The target is the guanine nucleotide exchange factor MSS4, from a protostome: MTSELSLTHEQLVEDGRNKTKLFCERCNSTVLLPNKAVYCEVEFFLPHMKKKTDGTSDTGETIRKYWKVEDMFEFENLGFTNTVETIKYLICADCEIGPIGWHDINDKKAFYIALERVKHAD

The starting design is a minibinder of 74 residues: SPSKKEQLALIEKARSLIWKAYYEESKDPALLSEISATIARMRAIYKRDGDEEFLKSIEAIARVFRAVLKKLAQ

Co-folded model of the target and the binder:
Amino acid sequence: MTSELSLTHEQLVEDGRNKTKLFCERCNSTVLLPNKAVYCEVEFFLPHMKKKTDGTSDTGETIRKYWKVEDMFEFENLGFTNTVETIKYLICADCEIGPIGWHDINDKKAFYIALERVKHAD
Amino acid sequence: SPSKKEQLALIEKARSLIWKAYYEESKDPALLSEISATIARMRAIYKRDGDEEFLKSIEAIARVFRAVLKKLAQ
């Protein structure tokens, strides 16, 4: 039927947390289990996604909707880049596509995954 | 419990060392070897005790360490 159904806040968020698992859009590896992140909104510029990032793309987009995870060890699958200024970009550790999110090394309990850069299911 | 206390200490040690490797972007063989040895000790304790909650912690730690190693190899 429709293949481009946009999920609503109510379908994705329960008690302020992710209702569903999060998956890598490219390889379907599980990124995060349910109830591990808090929904939040903060504007942050993310470079466009690409595989095996040696650095950041010069182009990208400002994204506002994020899953905030407070502990790096809560992820089922999390890769990262070298630090650029204070930012490490987050990627899929299995297929290395990204950035799917960001982490400011000065804010050690905040790992942000962009809602629009992961799949939500189950 | 003495076994639970030992588990928590090893979890904290492994996490602390991995955070150090993560933020320092360190290729220090001694640090990486110490992380590997800590995980091996945790696995030995799991083999002894069969604690499934502890196994979940070991697996989370090992996944993050693997990601750190993969990054450092680049």

All structures and binding outcomes described here are computed, and none comes from a measurement.

The site centres on a hydrophobic patch formed by the target's Met72, Phe73 and Phe80, bordered by its charged Asp71, Glu76, Lys88 and Glu96. The binder lays its first and third helices across this patch. Each variant is compared with the parent sequence, meaning the best design up to that point.

The first variant changes arginine 63 to valine and lysine 71 to leucine, both in the binder's third helix. Predicted binding gets far worse. Arg63 forms a salt bridge with the target's Glu76 and a hydrogen bond to its backbone, whereas valine hardly reaches it. Leu71 still rests against the target's Phe80 and Thr81 but gives up lysine's hydrogen bond to Asn82. Either loss could contribute.

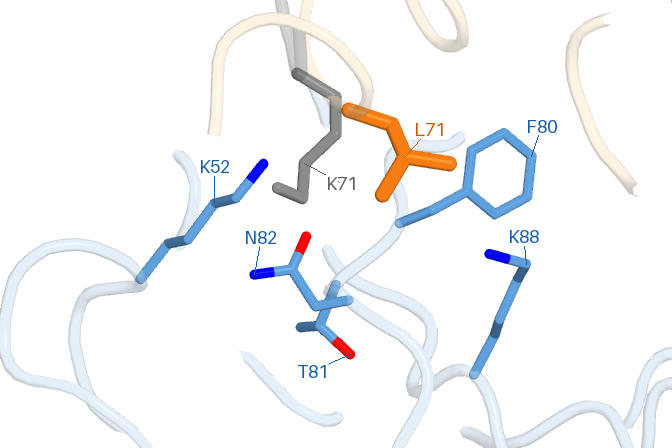
Lysine 71 to leucine, with the old side chain in gray, the new one in orange and target residues, including Phe80, Thr81 and Asn82, in blue. These views use one predicted model apiece and draw its polar contacts as dashes; the text follows the consensus of the predictions, so the two can differ.

Changing valine 64 to glutamate and lysine 70 to glutamate, in the same helix, is predicted to be a severe impairment. In the parent sequence, Val64 sits against the target's Met72 and Phe73, while Lys70 hydrogen bonds to the target backbone at Ala93 and Asp94 and lies against Glu96. The variant cannot be placed reliably, so its contacts are unknown. Plausibly, negative charge suits neither a hydrophobic patch nor acidic neighbours.

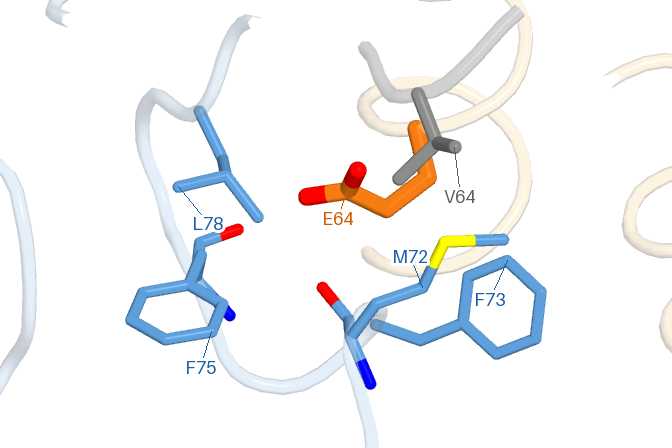
Valine 64 to glutamate, shown with the target's Met72, Phe73, Phe75 and Leu78.

Changing glutamate 25 to asparagine, in the loop after the first helix, is expected to make a looser binder. Glu25 forms a salt bridge with the target's Lys88 and hydrogen bonds to the side chain and backbone of Thr83. The shorter, uncharged asparagine only grazes the target's Asn82 and Lys88, which probably explains the cost.

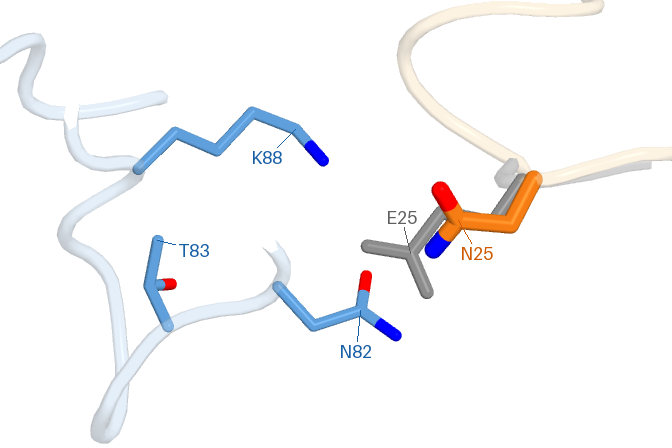
Glutamate 25 to asparagine, beside the target's Asn82, Thr83 and Lys88.

As far as predicted binding goes, changing isoleucine 18 to valine in the first helix and alanine 67 to serine in the third is beneficial. Val18 keeps isoleucine's contact with the target's Phe73. Ser67 adds a hydrogen bond to the backbone of the target's Leu78, which alanine scarcely meets. That bond may help, but the two effects cannot be separated. This variant becomes the parent sequence.

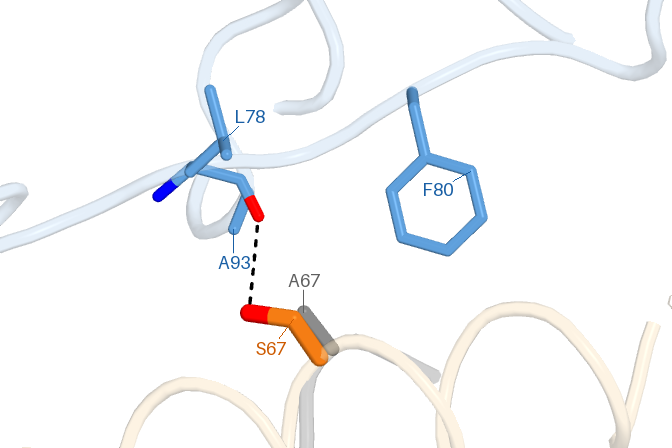
Alanine 67 to serine, with the target's Leu78, Phe80 and Ala93.

With a change of glutamine 74 to tyrosine, at the binder's C-terminus, modelled affinity falls. In this parent sequence, glutamine hydrogen bonds to the target's Lys52 and Glu96, while tyrosine merely brushes them. The ring seems to surrender polar contacts without offering packing in return.

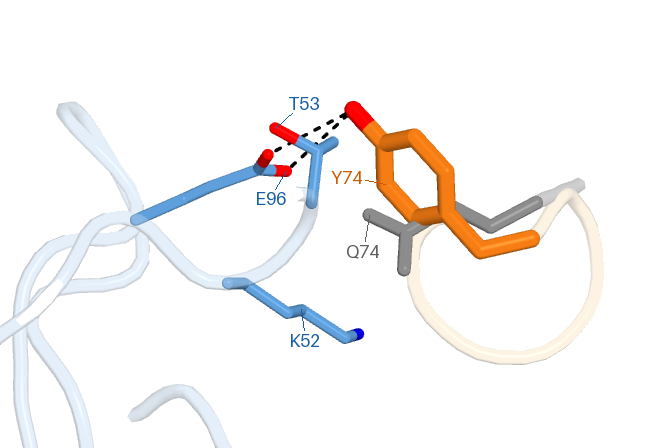
Glutamine 74 to tyrosine, near the target's Lys52, Thr53 and Glu96.

Changing arginine 15 to phenylalanine, in the first helix, greatly reduces predicted affinity. Arg15 both lies against the target's Phe73 and forms a salt bridge with its Asp71. No dependable bound arrangement emerges for the variant, but phenylalanine cannot supply the charge, so the missing salt bridge is a reasonable suspect.

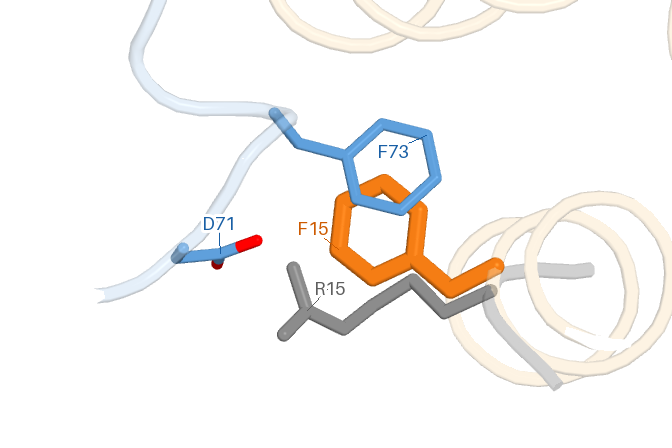
Arginine 15 to phenylalanine, with the target's Asp71 and Phe73.

When it comes to changing serine 67 to alanine and lysine 71 to methionine in the third helix, computed binding gets better. Ala67 trades the hydrogen bond to the target's Leu78 for contact with Phe80. Met71 loses lysine's hydrogen bond to the target's Asn82 but still lies along Phe80, Thr81 and Asn82, and it no longer holds a positive charge near the target's Lys52. Relieving that repulsion while keeping the packing is a plausible benefit, although neither change is tested alone. Both pass into the parent sequence, joining Val18.

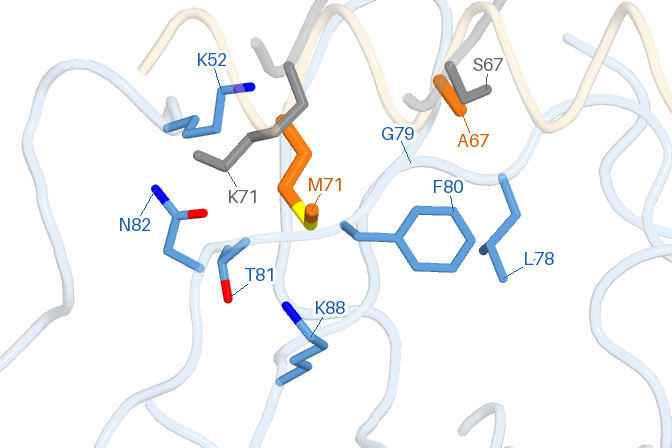
Lysine 71 to methionine and serine 67 to alanine, with target residues including Lys52, Leu78, Phe80 and Asn82.

Changing arginine 15 to asparagine and tyrosine 22 to valine, both in the first helix, brings a large predicted impairment. Asn15 still meets the target's Phe73 but forms no salt bridge with Asp71. Val22 retains contact with the target's Met72 and a backbone hydrogen bond to Lys88, yet falls short of Phe80 and His103. Lost charge pairing and reduced packing may both matter.

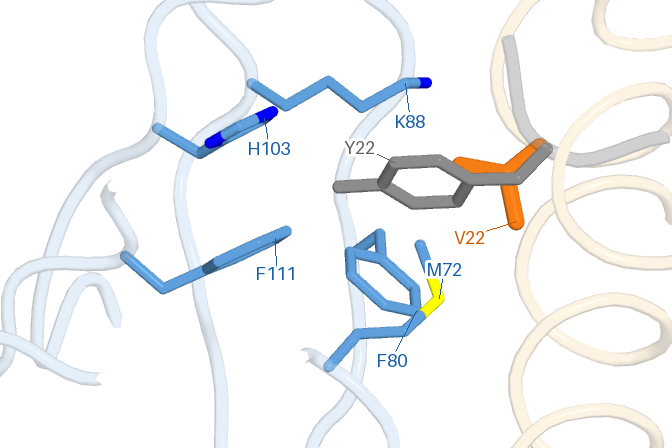
Tyrosine 22 to valine, among the target's Met72, Phe80, Lys88, His103 and Phe111.

Changing the terminal glutamine 74 to tryptophan is expected to make the binder neither tighter nor looser. Glutamine now simply rests against the target's Lys52, and tryptophan keeps that contact while adding Thr53. Unlike the earlier tyrosine, it has no glutamine hydrogen bonds to displace, which may explain the tolerance. The parent sequence keeps Gln74.

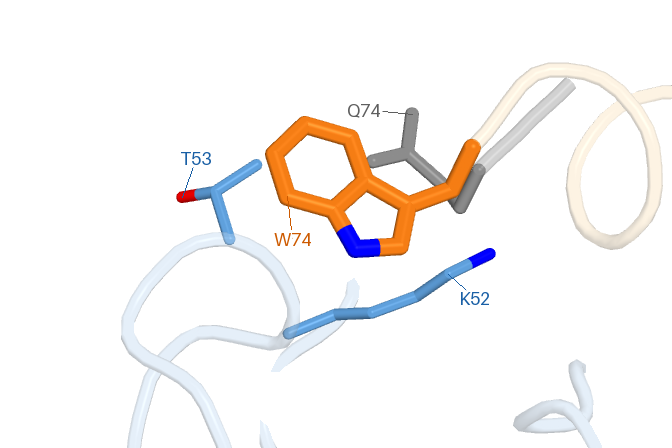
Glutamine 74 to tryptophan, beside the target's Lys52 and Thr53.

With arginine 63 changed to leucine and glutamine 74 to arginine, predicted affinity falls. At the terminus, Arg74 exchanges contact with the target's Lys52 for a salt bridge to Glu96 and a hydrogen bond to the Thr53 backbone. In the third helix, however, Leu63 forfeits the salt bridge to the target's Glu76 and the hydrogen bonds to the backbone of Phe75 and Glu76. The new pairing apparently does not repay that loss.

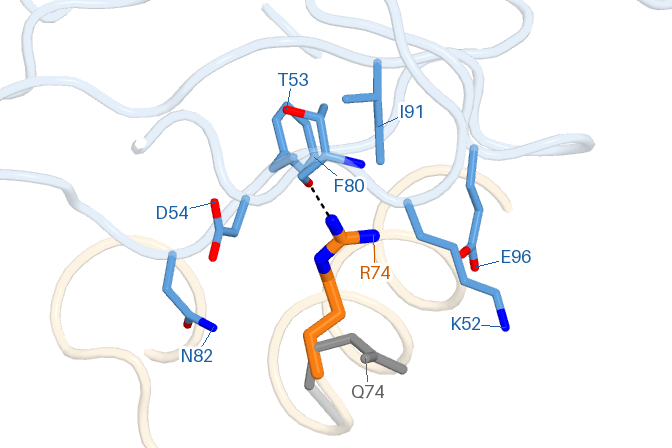
Glutamine 74 to arginine, with target residues including Lys52, Thr53 and Glu96.

Changing tryptophan 19 to asparagine in the first helix and valine 64 to tyrosine in the third reduces modelled affinity. Trp19 covers the target's Met72 and Phe73, whereas asparagine only skims Phe73. Tyr64 keeps valine's contacts with both and extends to the target's Phe80, but the binder's Val18 loses touch with Phe73. The bulky tyrosine may disturb how the helices sit, though Asn19 could also be responsible.

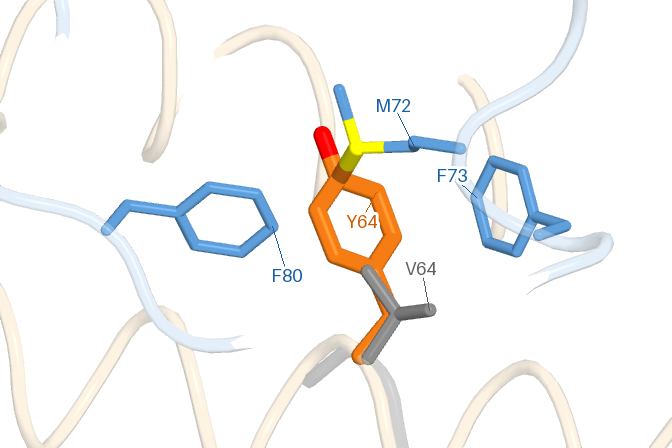
Valine 64 to tyrosine, against the target's Met72, Phe73 and Phe80.

When tryptophan 19 is changed to glutamate on its own, predicted binding gets better. Glu19 stays against the target's Phe73, loses Met72 and gains no new partner, so the contacts do not explain the improvement. It does suggest that a large aromatic group is unnecessary here. Glu19 is carried into the parent sequence.

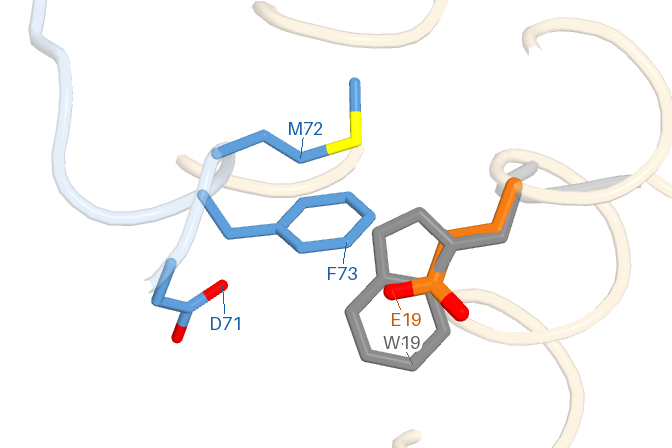
Tryptophan 19 to glutamate, near the target's Asp71, Met72 and Phe73.

Changing glutamate 25 to asparagine in the loop and alanine 44 to leucine in the second helix is predicted to be a wash, and neither is kept. Asn25 gives up the bonds to the target's Thr83 and replaces the salt bridge to Lys88 with a hydrogen bond, while the binder's Met71 gains contact with that lysine. Neither residue at position 44 touches the target consistently. The new Lys88 contacts may explain why asparagine is tolerated this time, but Leu44 or the altered parent sequence could also matter.

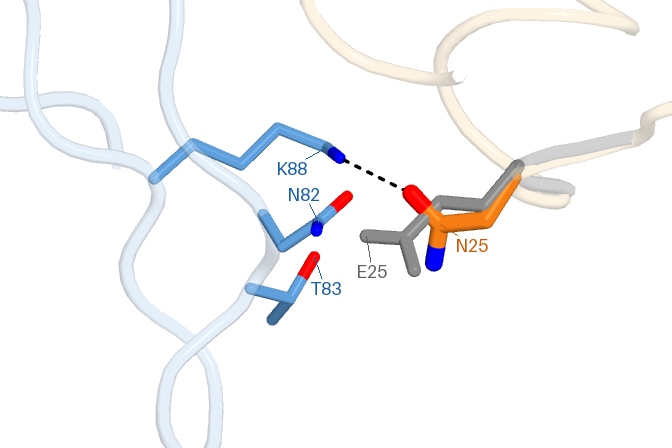
Glutamate 25 to asparagine, with the target's Asn82, Thr83 and Lys88.

Changing tyrosine 23 to glutamate in the first helix and arginine 63 to isoleucine in the third is expected to loosen binding. Tyr23 hydrogen bonds to the target's His103 and lies against Ile105 and Lys108, while glutamate offers just a salt bridge to Lys108. Ile63 touches the target's Glu76 but makes none of arginine's polar bonds. Again a hydrophobic replacement for Arg63 accompanies a setback, and again a second change clouds the cause.

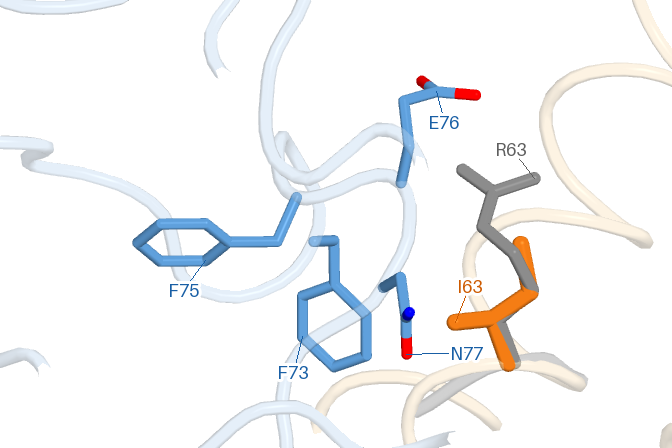
Arginine 63 to isoleucine, beside the target's Phe73, Phe75, Glu76 and Asn77.

As far as computed binding goes, changing tyrosine 22 to methionine in the first helix is neutral. Methionine loses the target's His103 and Phe111 but preserves packing with Met72, Phe80 and Lys88, along with the backbone hydrogen bond. Since it reaches Phe80 where the earlier valine does not, hydrophobic reach may matter more than a ring. Tyr22 stays in the parent sequence.

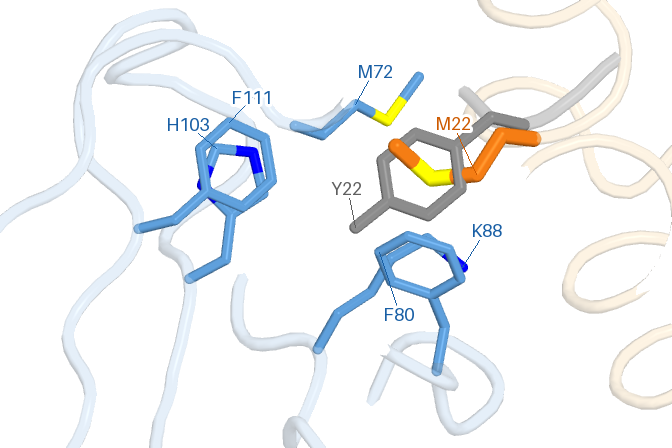
Tyrosine 22 to methionine, among the target's Met72, Phe80, Lys88, His103 and Phe111.

With glutamate 19 changed to leucine and valine 64 to isoleucine, predicted affinity stays where it was. From the first helix, Leu19 touches the target's Met72 as well as Phe73, and from the third, Ile64 meets the same pair just as valine does. The binder's Tyr22 loses its backbone hydrogen bond to the target's Lys88. The extra hydrophobic bulk brings no apparent net gain, and the parent sequence is unchanged.

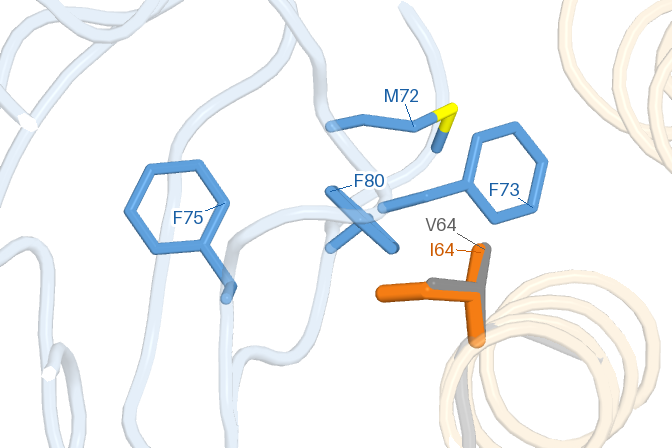
Valine 64 to isoleucine, with the target's Met72, Phe73, Phe75 and Phe80.

Changing arginine 15 to phenylalanine in the first helix and alanine 60 to lysine in the third reduces predicted affinity. Phe15 keeps contact with the target's Phe73 but loses the salt bridge to Asp71. Where Ala60 hardly meets the target, lysine forms a salt bridge with the target's Glu74. The drop is milder than for Phe15 alone, though against a different parent sequence, and it again points to the value of pairing with Asp71.

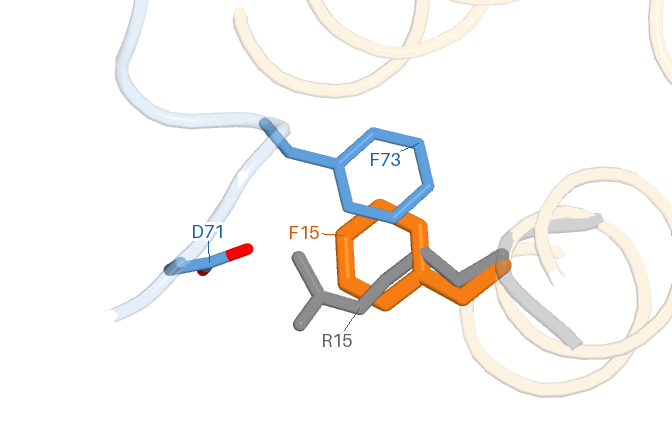
Arginine 15 to phenylalanine, beside the target's Asp71 and Phe73.

The best design overall carries isoleucine 18 to valine, tryptophan 19 to glutamate and lysine 71 to methionine. It is predicted to bind far better than the starting design, and its interface is modelled with confidence.

Its sequence is: SPSKKEQLALIEKARSLVEKAYYEESKDPALLSEISATIARMRAIYKRDGDEEFLKSIEAIARVFRAVLKMLAQ

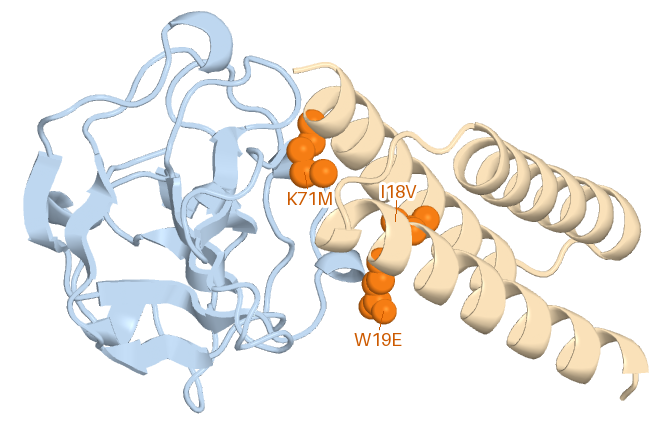
The whole final complex, with the target in pale blue, the binder in pale orange and its changed side chains, Val18, Glu19 and Met71, as orange spheres.

For this target, the predictions favor a binder that covers the hydrophobic patch and pairs with the charges around it. Binder Arg15 opposite the target's Asp71 has the clearest support. Binder Arg63 opposite Glu76 also appears important, although it is only ever replaced alongside another change. Over the patch, the favored binder residues are a modest hydrophobic side chain such as valine at 18 and 64, tyrosine or methionine at 22, and a long, uncharged methionine at 71, near the target's Lys52. At the edge, the best design keeps Tyr23 bonded to the target's His103 and Glu25 bonded to its Thr83 and Lys88, though the need for Glu25 depends on context. Binder position 19 does better with glutamate than tryptophan, and no replacement tried at 74 yields a gain.

The predictions argue against removing either arginine and, less directly, against a charged or aromatic residue at binder position 64 or a short one at 22. They also caution against trading an established salt bridge for a new one elsewhere, since every variant that does so is predicted to bind more weakly.